# Side-chain substitutions in a minibinder against a ubiquitin-related modifier 1 homolog

The target was the ubiquitin-related modifier 1 homolog from Parachela, and the binder was a 75-residue minibinder.

Target sequence: MPPRDIRVEFAGGVELLFDNQKQLDIPISKFHDPSHPAKENLTYTVRDLLQLLKDRYLKQRLELFLQGDNVKPGILVVINDCDWELMGGPDYELEPGDRVVFISTLHGG

Starting binder sequence: MKENEKEIKRLKEELEEYMEVIKELKKMIRALGNSSPEFSPEEERLYFELREERRFFNRLATRVYFEIKALEAAQ

Modelled complex:
């Protein structure tokens, strides 16, 4: 079966913000927003994923995951084992079967 | 420093080659995933192999990318 989900993984302590879930499988259909019909007929980006995670999955401490509409500095984003900066960062267009990993790289003092 | 600048240029060229391979693999994976609601056993194997090959080049690209960043930070 062709995949229909985005695999999201958390590491380095980020999972604590998501009820200790280390991974989520998010159907593409979950990105649909009836109030934005034009968006529902287009591809979704990592920016859209960040908003979805914020609105539906994040359990606490938003300020440790996001800064504005972007990831908090110190969080590495890896898409299919590639650093997201090489893929367009927040503007990367998600595809079914993609694996997106959020890793905290904060240096503890 | 000029030696770091020359090495950075070489690494950027290498990175670009990997990114082109990754781009082609992504197109092939997308085309296969869009071709049928169900995969034959051969299509399942090919889909898996293409995704594994993409991961291989993704890792190479990322290593080169961070090497470039490290050299740039040393300047």
């Amino acid at each position: 079966m062709p995949p229909r989900d985005i695999r999201v993984e958390f590491a380095g302590g980020v999972e604590l913000l998501f009820d200790n879930q280390k991974q989520l499988d998010i159907p593409i259909s979950k990105f649909h927003d009836p109030s934005h019909p034009a968006k529902e007929n287009l591809t979704y980006t990592v920016r859209d994923l960040l908003q979805l995670l914020k609105d539906r999955y994040l359990k606490q401490r938003l300020e440790l995951f996001l800064q504005g509409d972007n990831v908090k500095p110190g969080i590495l984003v890896v898409i299919n084992d590639c650093d997201w900066e090489l893929m367009g960062g927040p503007d990367y267009e998600l595809e079914p079967g993609d694996r997106v990993v959020f890793i905290s790289t904060l240096h503890g003092g | 420093m000029k030696e770091n600048e020359k090495e950075i240029k070489r690494l950027k060229e290498e990175l670009e080659e990997y990114m082109e391979v990754i781009k082609e693999l992504k197109k092939m994976i997308r085309a296969l995933g869009n071709s049928s609601p169900e995969f034959s056993p051969e299509e399942e194997r090919l889909y898996f192999e293409l995704r594994e090959e993409r991961r291989f080049f993704n890792r190479l690209a990322t290593r080169v990318y961070f090497e470039i960043k490290a050299l740039e930070a040393a300047q």

The site on the target comprised its N-terminal Met1, Pro2 and Pro3, a loop from Asn80 to Asp83, the helical residues Glu85, Leu86 and Met87, and a later loop bearing Tyr92, Glu93, Glu95, Gly97 and Asp98. Leu76 and Arg99 lay on strands. The binder faced this largely acidic surface with two helices and their connecting loop.

All structures, and all judgments of whether binding rose, fell or held, were computed rather than measured. Each step altered the binder and was compared with the baseline, the best design up to that point.

## Step 1: Arg30Ala/Phe39Ala

Together, Arg30Ala and Phe39Ala were predicted to leave binding about the same. Binder Arg30, in helix 1, had formed a salt bridge with target Glu95, and Phe39, in the loop, had rested against target Pro2. Neither alanine kept a lasting contact, and binder Tyr47 lost touch with target Pro3. These interactions appeared dispensable in the starting design, which remained the baseline.

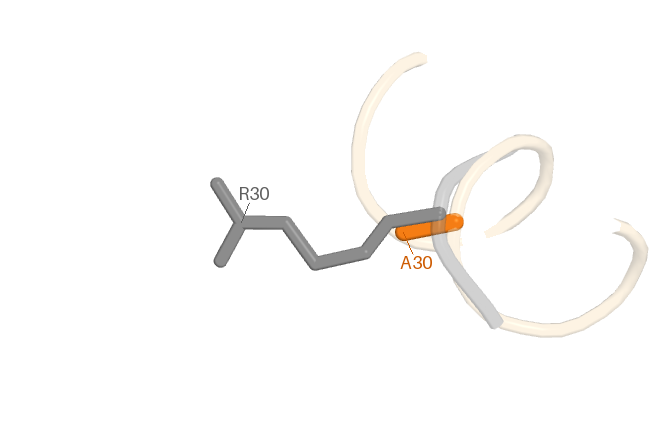
Arg30Ala, with the old binder laid onto the new pose and no target residue near enough to draw; close-ups show the old side chain in gray, the new one in orange and target residues in blue. Throughout, dashed lines are the polar contacts of just the one model drawn; the text counts only contacts that most of the models share.

## Step 2: Arg55Tyr

Arg55Tyr, in helix 2, was predicted to improve binding. The arginine had paired with target Asp81 but also sat near the positive charge of target Arg99. Tyrosine lay against target Asn80 and Asp81 instead. Removing the repulsion and adding a broad ring surface probably outweighed the lost salt bridge. This design became the baseline.

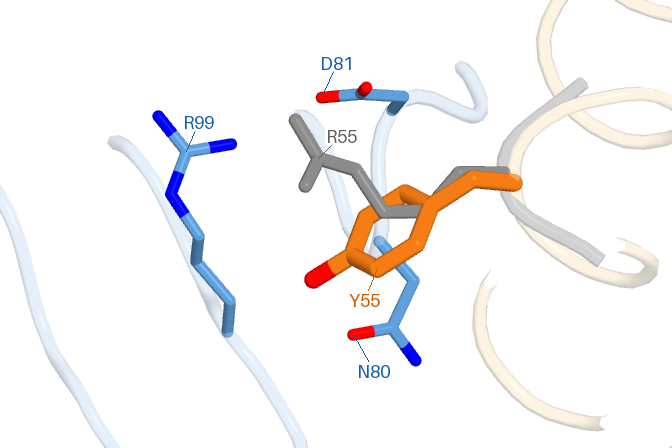
Arg55Tyr with target Asn80, Asp81 and Arg99.

## Step 3: Arg30Lys

No appreciable change in binding was predicted for Arg30Lys. Lysine still touched target Glu95 but did not reproduce the arginine's salt bridge. As in step 1, that charge pair seemed to contribute little, and the baseline kept Arg30.

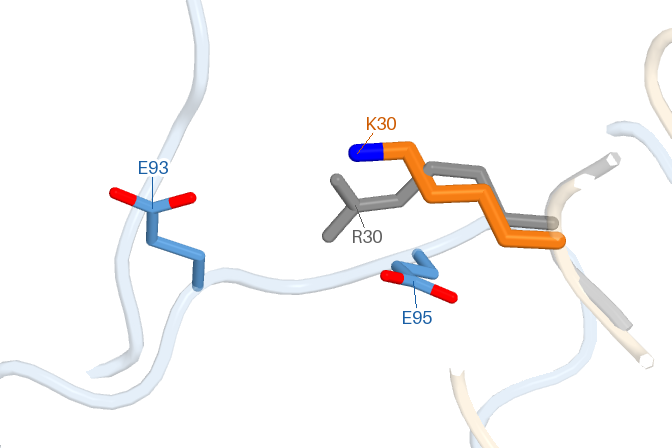
Arg30Lys with target Glu93 and Glu95.

## Step 4: Asn58Ile

Asn58Ile was predicted to impair binding severely. From helix 2, the asparagine had hydrogen-bonded to the backbone of target Asn80 and fitted against Asn80 and Cys82. The variant could not be placed reliably on the target, so its contacts were unknown. Isoleucine cannot make that hydrogen bond, and its branching close to the backbone may have crowded the target loop. Asn58 was retained.

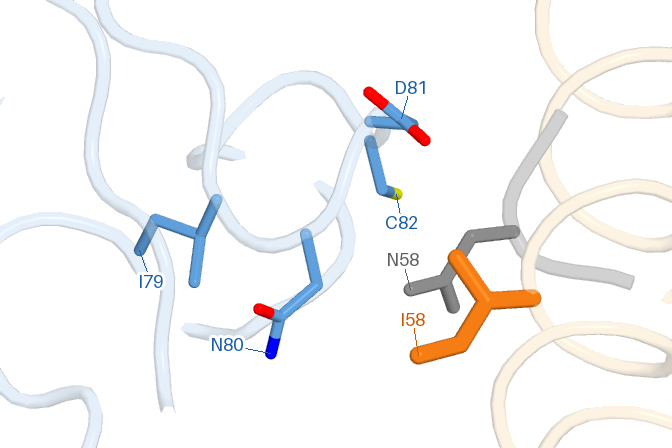
Asn58Ile with target Ile79, Asn80, Asp81 and Cys82.

## Step 5: Leu15Trp

The prediction for Leu15Trp was a large impairment of binding. Leu15, in helix 1, had made a hydrophobic contact with target Leu86, and no trustworthy model of the complex emerged with tryptophan in its place. The much larger indole ring may not have fitted the space that leucine filled. The substitution was discarded.

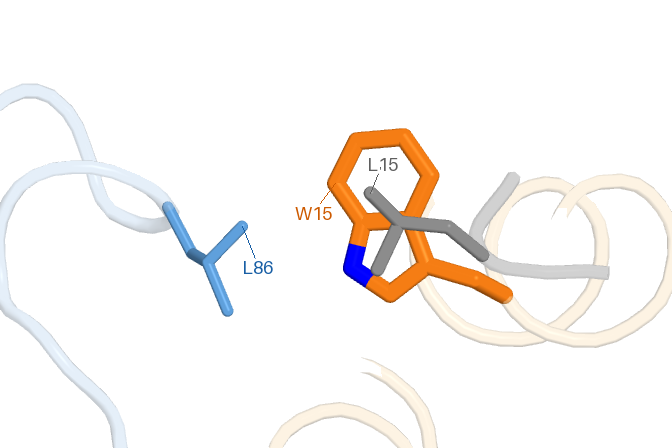
Leu15Trp with target Leu86.

## Step 6: Lys26Arg

Binding was predicted to improve with Lys26Arg, in helix 1. In the baseline, the lysine lay against target Tyr92 and Glu95 and hydrogen-bonded to the backbone of Glu93. Arginine kept these contacts and added a salt bridge to Glu95, although binder Arg30 stopped resting against that glutamate. The broad guanidinium group, with several hydrogen-bond donors, was probably better able to serve backbone and carboxylate at once. Arg26 joined Tyr55 in the baseline.

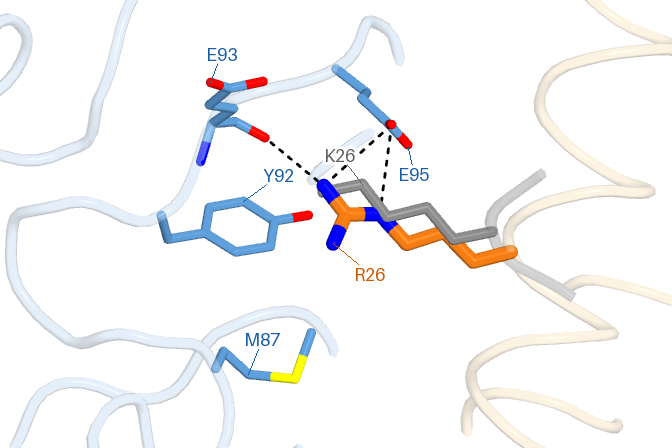
Lys26Arg with target Met87, Tyr92, Glu93 and Glu95.

## Step 7: Arg59Phe

Arg59Phe was predicted to impair binding greatly. Arg59, in helix 2, had lain along target Asp81 and formed a salt bridge with it, whereas phenylalanine found no stable partner. Contacts between binder Glu38 and target Met1, and between binder Arg51 and target Gly97, also disappeared. With Arg55 already replaced, Asp81 may have depended on Arg59 to balance its charge. The arginine stayed.

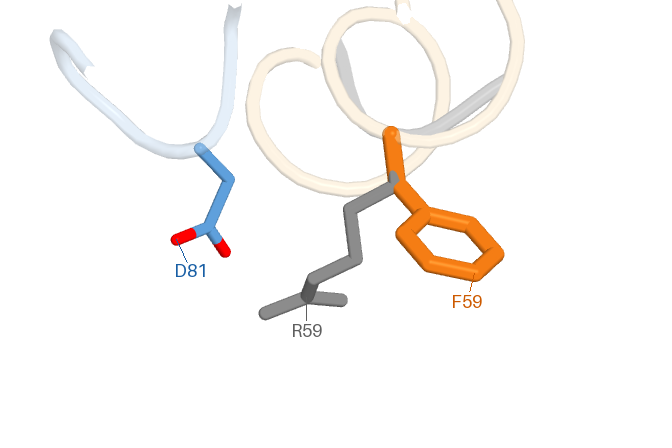
Arg59Phe with target Asp81.

## Step 8: Arg51Met

Predicted binding was essentially unchanged by Arg51Met, in helix 2. The arginine had touched target Gly97 and hydrogen-bonded to its backbone, while methionine only grazed it. Binder Arg54 gained a salt bridge with target Asp98, which may have offset the loss. The baseline did not change.

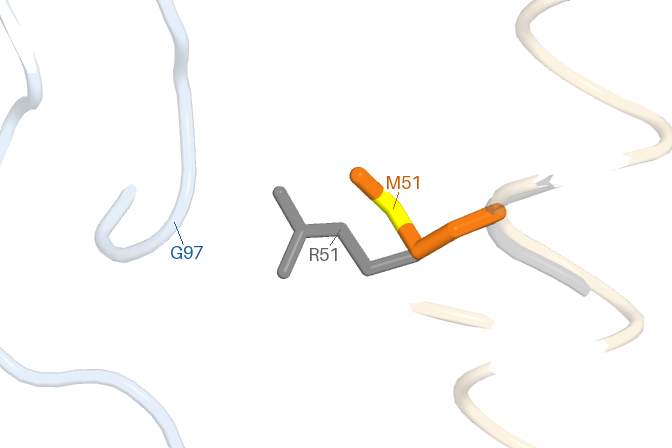
Arg51Met with target Gly97.

## Step 9: Arg26His/Arg59His

The pair Arg26His/Arg59His was predicted to impair binding sharply and was not adopted. His26 still reached target Tyr92 but lost the interactions with Glu93 and Glu95. His59 touched target Asp81 and made a hydrogen bond in place of the salt bridge. Binder Arg30 gained a salt bridge to target Glu93, but binder Arg51, Tyr65 and Phe66 lost contacts with target Gly97, Glu85 and Asp83, respectively.

Histidine is shorter than arginine and mostly uncharged at neutral pH, so it probably suited these acidic partners poorly. The effect could not be divided between the two substitutions.

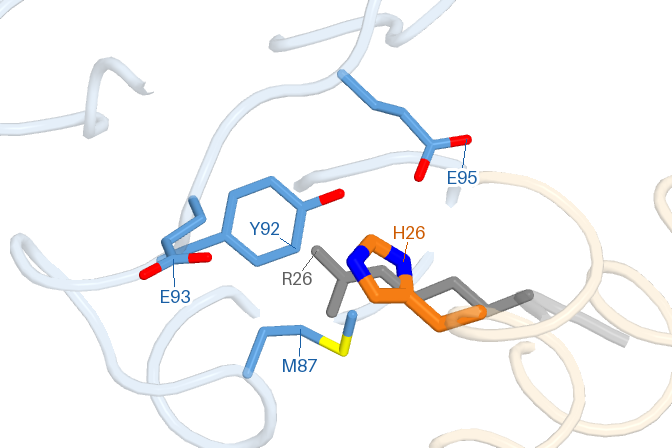
Arg26His with target Met87, Tyr92, Glu93 and Glu95.

## Step 10: Thr62Val/Phe66His

A severe impairment of binding was predicted for Thr62Val/Phe66His, in helix 2. Thr62 had hydrogen-bonded to the backbone of target Asp83, and Phe66 had rested against the same residue. The variant's position on the target was too uncertain to interpret. Valine resembles threonine in shape but lacks its hydroxyl, and histidine is smaller and more polar than phenylalanine. Either difference could have been responsible, and both original residues were kept.

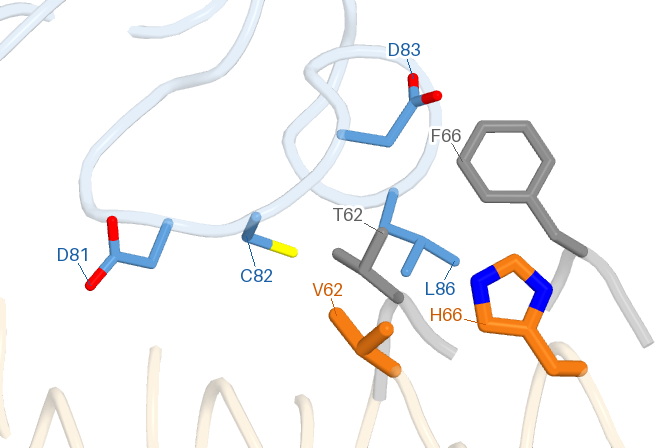
Thr62Val/Phe66His with target Asp81, Cys82, Asp83 and Leu86.

## Step 11: Phe39Trp/Asn58Gly

Phe39Trp/Asn58Gly was predicted to improve binding greatly. Phe39 had covered target Met1 and Pro2, and tryptophan extended this coverage to Pro3. Gly58 gave up the hydrogen bond to the Asn80 backbone and only brushed target Asn80, Asp81 and Cys82. Elsewhere, binder Met19 reached target Cys82, and binder Arg54 met target Asn80 and formed a salt bridge with Asp98. Binder Glu38 lost its hold on target Met1, as did Arg51 on Gly97.

A larger aromatic ring suits a run of prolines, and glycine may have let helix 2 settle against the target loop. Neither substitution was tested alone, so the credit belonged to the pair, and both entered the baseline. The result did suggest that step 4 reflected isoleucine's shape more than the missing hydrogen bond.

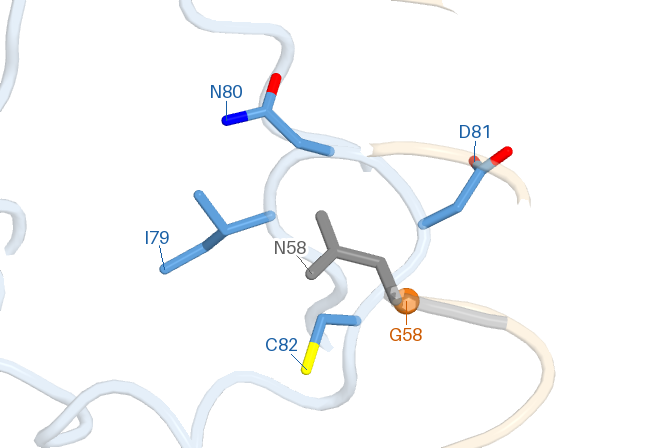
Asn58Gly with target Ile79, Asn80, Asp81 and Cys82.

## Step 12: Glu38Lys

Glu38Lys, in the binder's loop, was predicted to have little effect on binding. The glutamate had only skimmed target Met1 and Pro2, and lysine skimmed Pro2 alone. Charge seemed unimportant at so peripheral a position, and Glu38 remained.

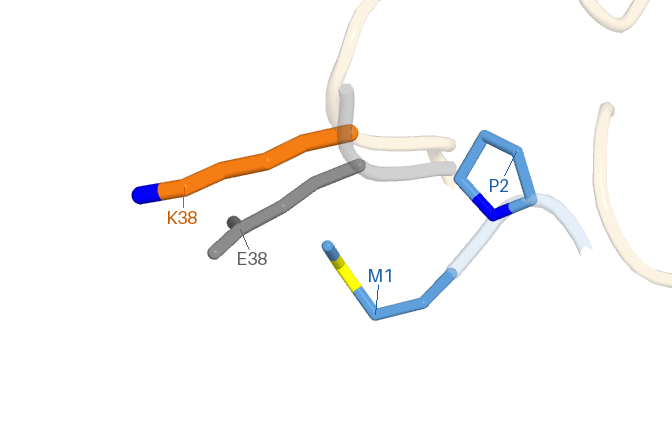
Glu38Lys with target Met1 and Pro2.

## Step 13: Tyr65Leu

With Tyr65Leu, predicted binding held roughly steady. Leucine lay against the same target residues as tyrosine, namely Asp83, Glu85 and Leu86, and binder Lys69 gained a salt bridge with Glu85. This position in helix 2 apparently did not require an aromatic ring. With no clear gain, the baseline kept Tyr65.

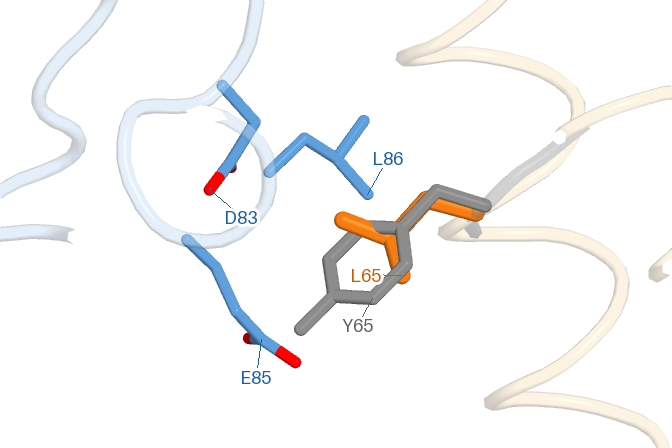
Tyr65Leu with target Asp83, Glu85 and Leu86.

## Step 14: Ala61Met

Ala61Met, in helix 2, was predicted to impair binding. Alanine had made only slight contact with target Cys82 and Leu86, and methionine pressed against both. However, binder Met19 lost those same partners and touched target Met87 instead, while binder Thr62 no longer rested against target Asp83. The longer side chain appeared to displace contacts that were already useful, so Ala61 stayed.

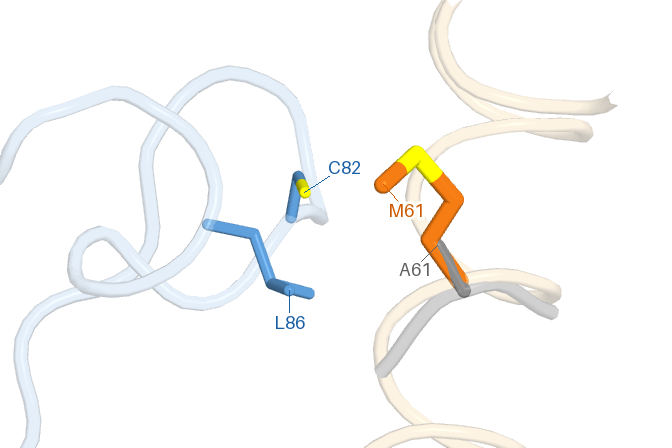
Ala61Met with target Cys82 and Leu86.

## Step 15: Lys69His

Lys69His was predicted neither to improve nor to impair binding appreciably. Neither side chain, near the end of helix 2, engaged the target consistently, so there was probably little to lose. The substitution was not carried forward.

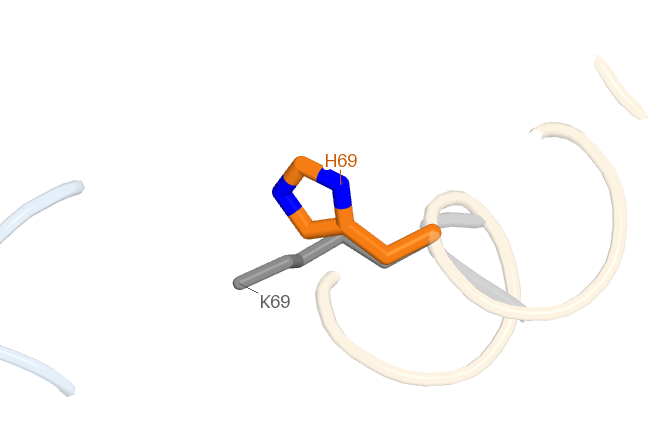
Lys69His, with no target residue near enough to draw.

## Step 16: Arg51Met

Applied to the baseline containing Trp39 and Gly58, Arg51Met again left predicted binding about level. Arg51 now had no persistent target contact, and methionine only grazed target Asn80 and Gly97. The salt bridge between binder Arg54 and target Asp98, gained with this substitution in step 8, was lost this time, suggesting that it was not decisive. Arg51 was kept.

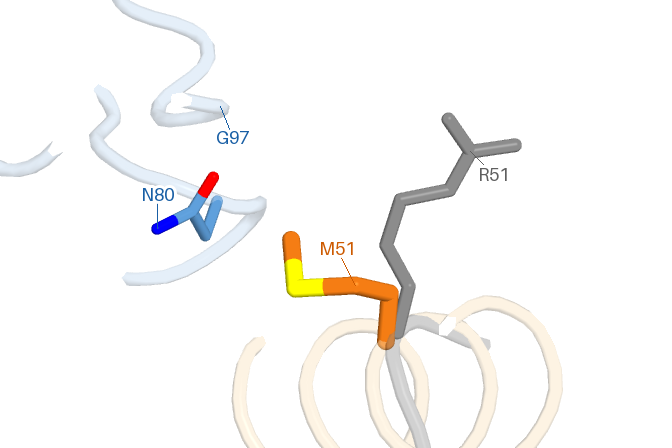
Arg51Met with target Asn80 and Gly97.

## Step 17: Gly33Leu

The computed effect of Gly33Leu on binding was negligible. Gly33, in helix 1, had just reached target Pro2, whereas leucine rested against Pro3. The contacts did not explain why this added hydrophobic surface brought no benefit. The baseline stood.

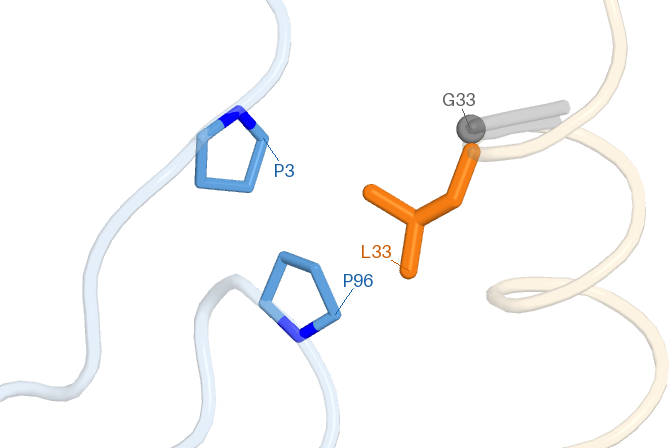
Gly33Leu with target Pro3 and Pro96.

## Step 18: Arg30Lys

On the current baseline, Arg30Lys was predicted to preserve binding much as it was. This time lysine both maintained the salt bridge to target Glu95 and lay against that residue. The outcome matched step 3, where the bridge had been lost, again suggesting a tolerant position. Arg30 was retained.

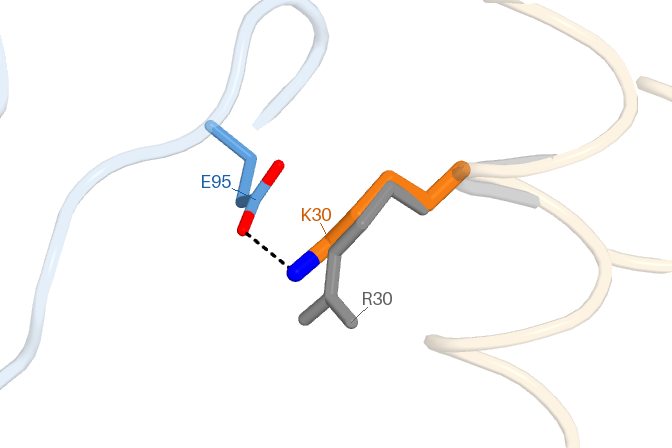
Arg30Lys with target Glu95.

## The final design

The best design was the baseline established in step 11, carrying Lys26Arg/Phe39Trp/Arg55Tyr/Asn58Gly. It was predicted to bind far better than the starting design, and its interface was modelled with confidence.

Final binder sequence: MKENEKEIKRLKEELEEYMEVIKELRKMIRALGNSSPEWSPEEERLYFELREERYFFGRLATRVYFEIKALEAAQ

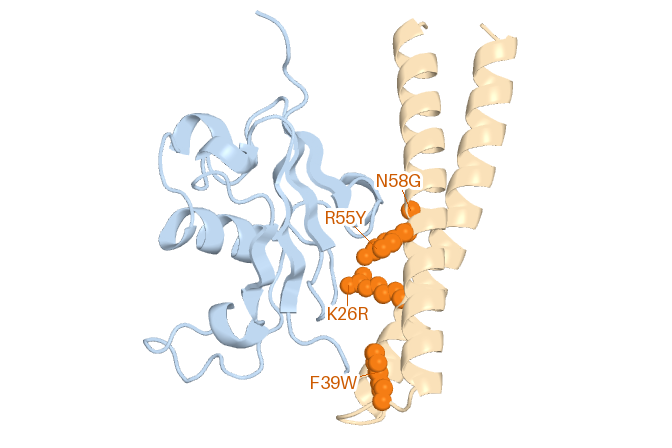
The final complex, with the target in pale blue, the binder in pale orange and side chains that differ from the start as orange spheres.

## What the predictions favored at this site

The predictions favored well-placed arginines against the target's acidic loops. Binder Arg59 paired with target Asp81, while binder Arg26 engaged target Tyr92, Glu93 and Glu95. Phenylalanine at position 59, or histidine at both positions, was strongly disfavored. Positive charge was not always helpful: at binder position 55, near target Arg99, tyrosine was preferred to arginine.

Around target Cys82, Leu86 and Met87, the models favored moderately sized hydrophobic residues, supplied by binder Leu15, Met19 and Ile22. Extra bulk was the thing to avoid, whether tryptophan at position 15 or methionine at 61. Isoleucine at 58 was also disfavored, whereas glycine there was favored together with Trp39 over the target's Met1, Pro2 and Pro3.

Binder Thr62, which hydrogen-bonded to the backbone of target Asp81 and Asp83, and Phe66, which finally lay against target Leu76, were best kept, although they were only changed together. Position 65 accepted tyrosine or leucine. Positions 30, 33, 38, 51 and 69 tolerated the substitutions tried but offered no predicted gain.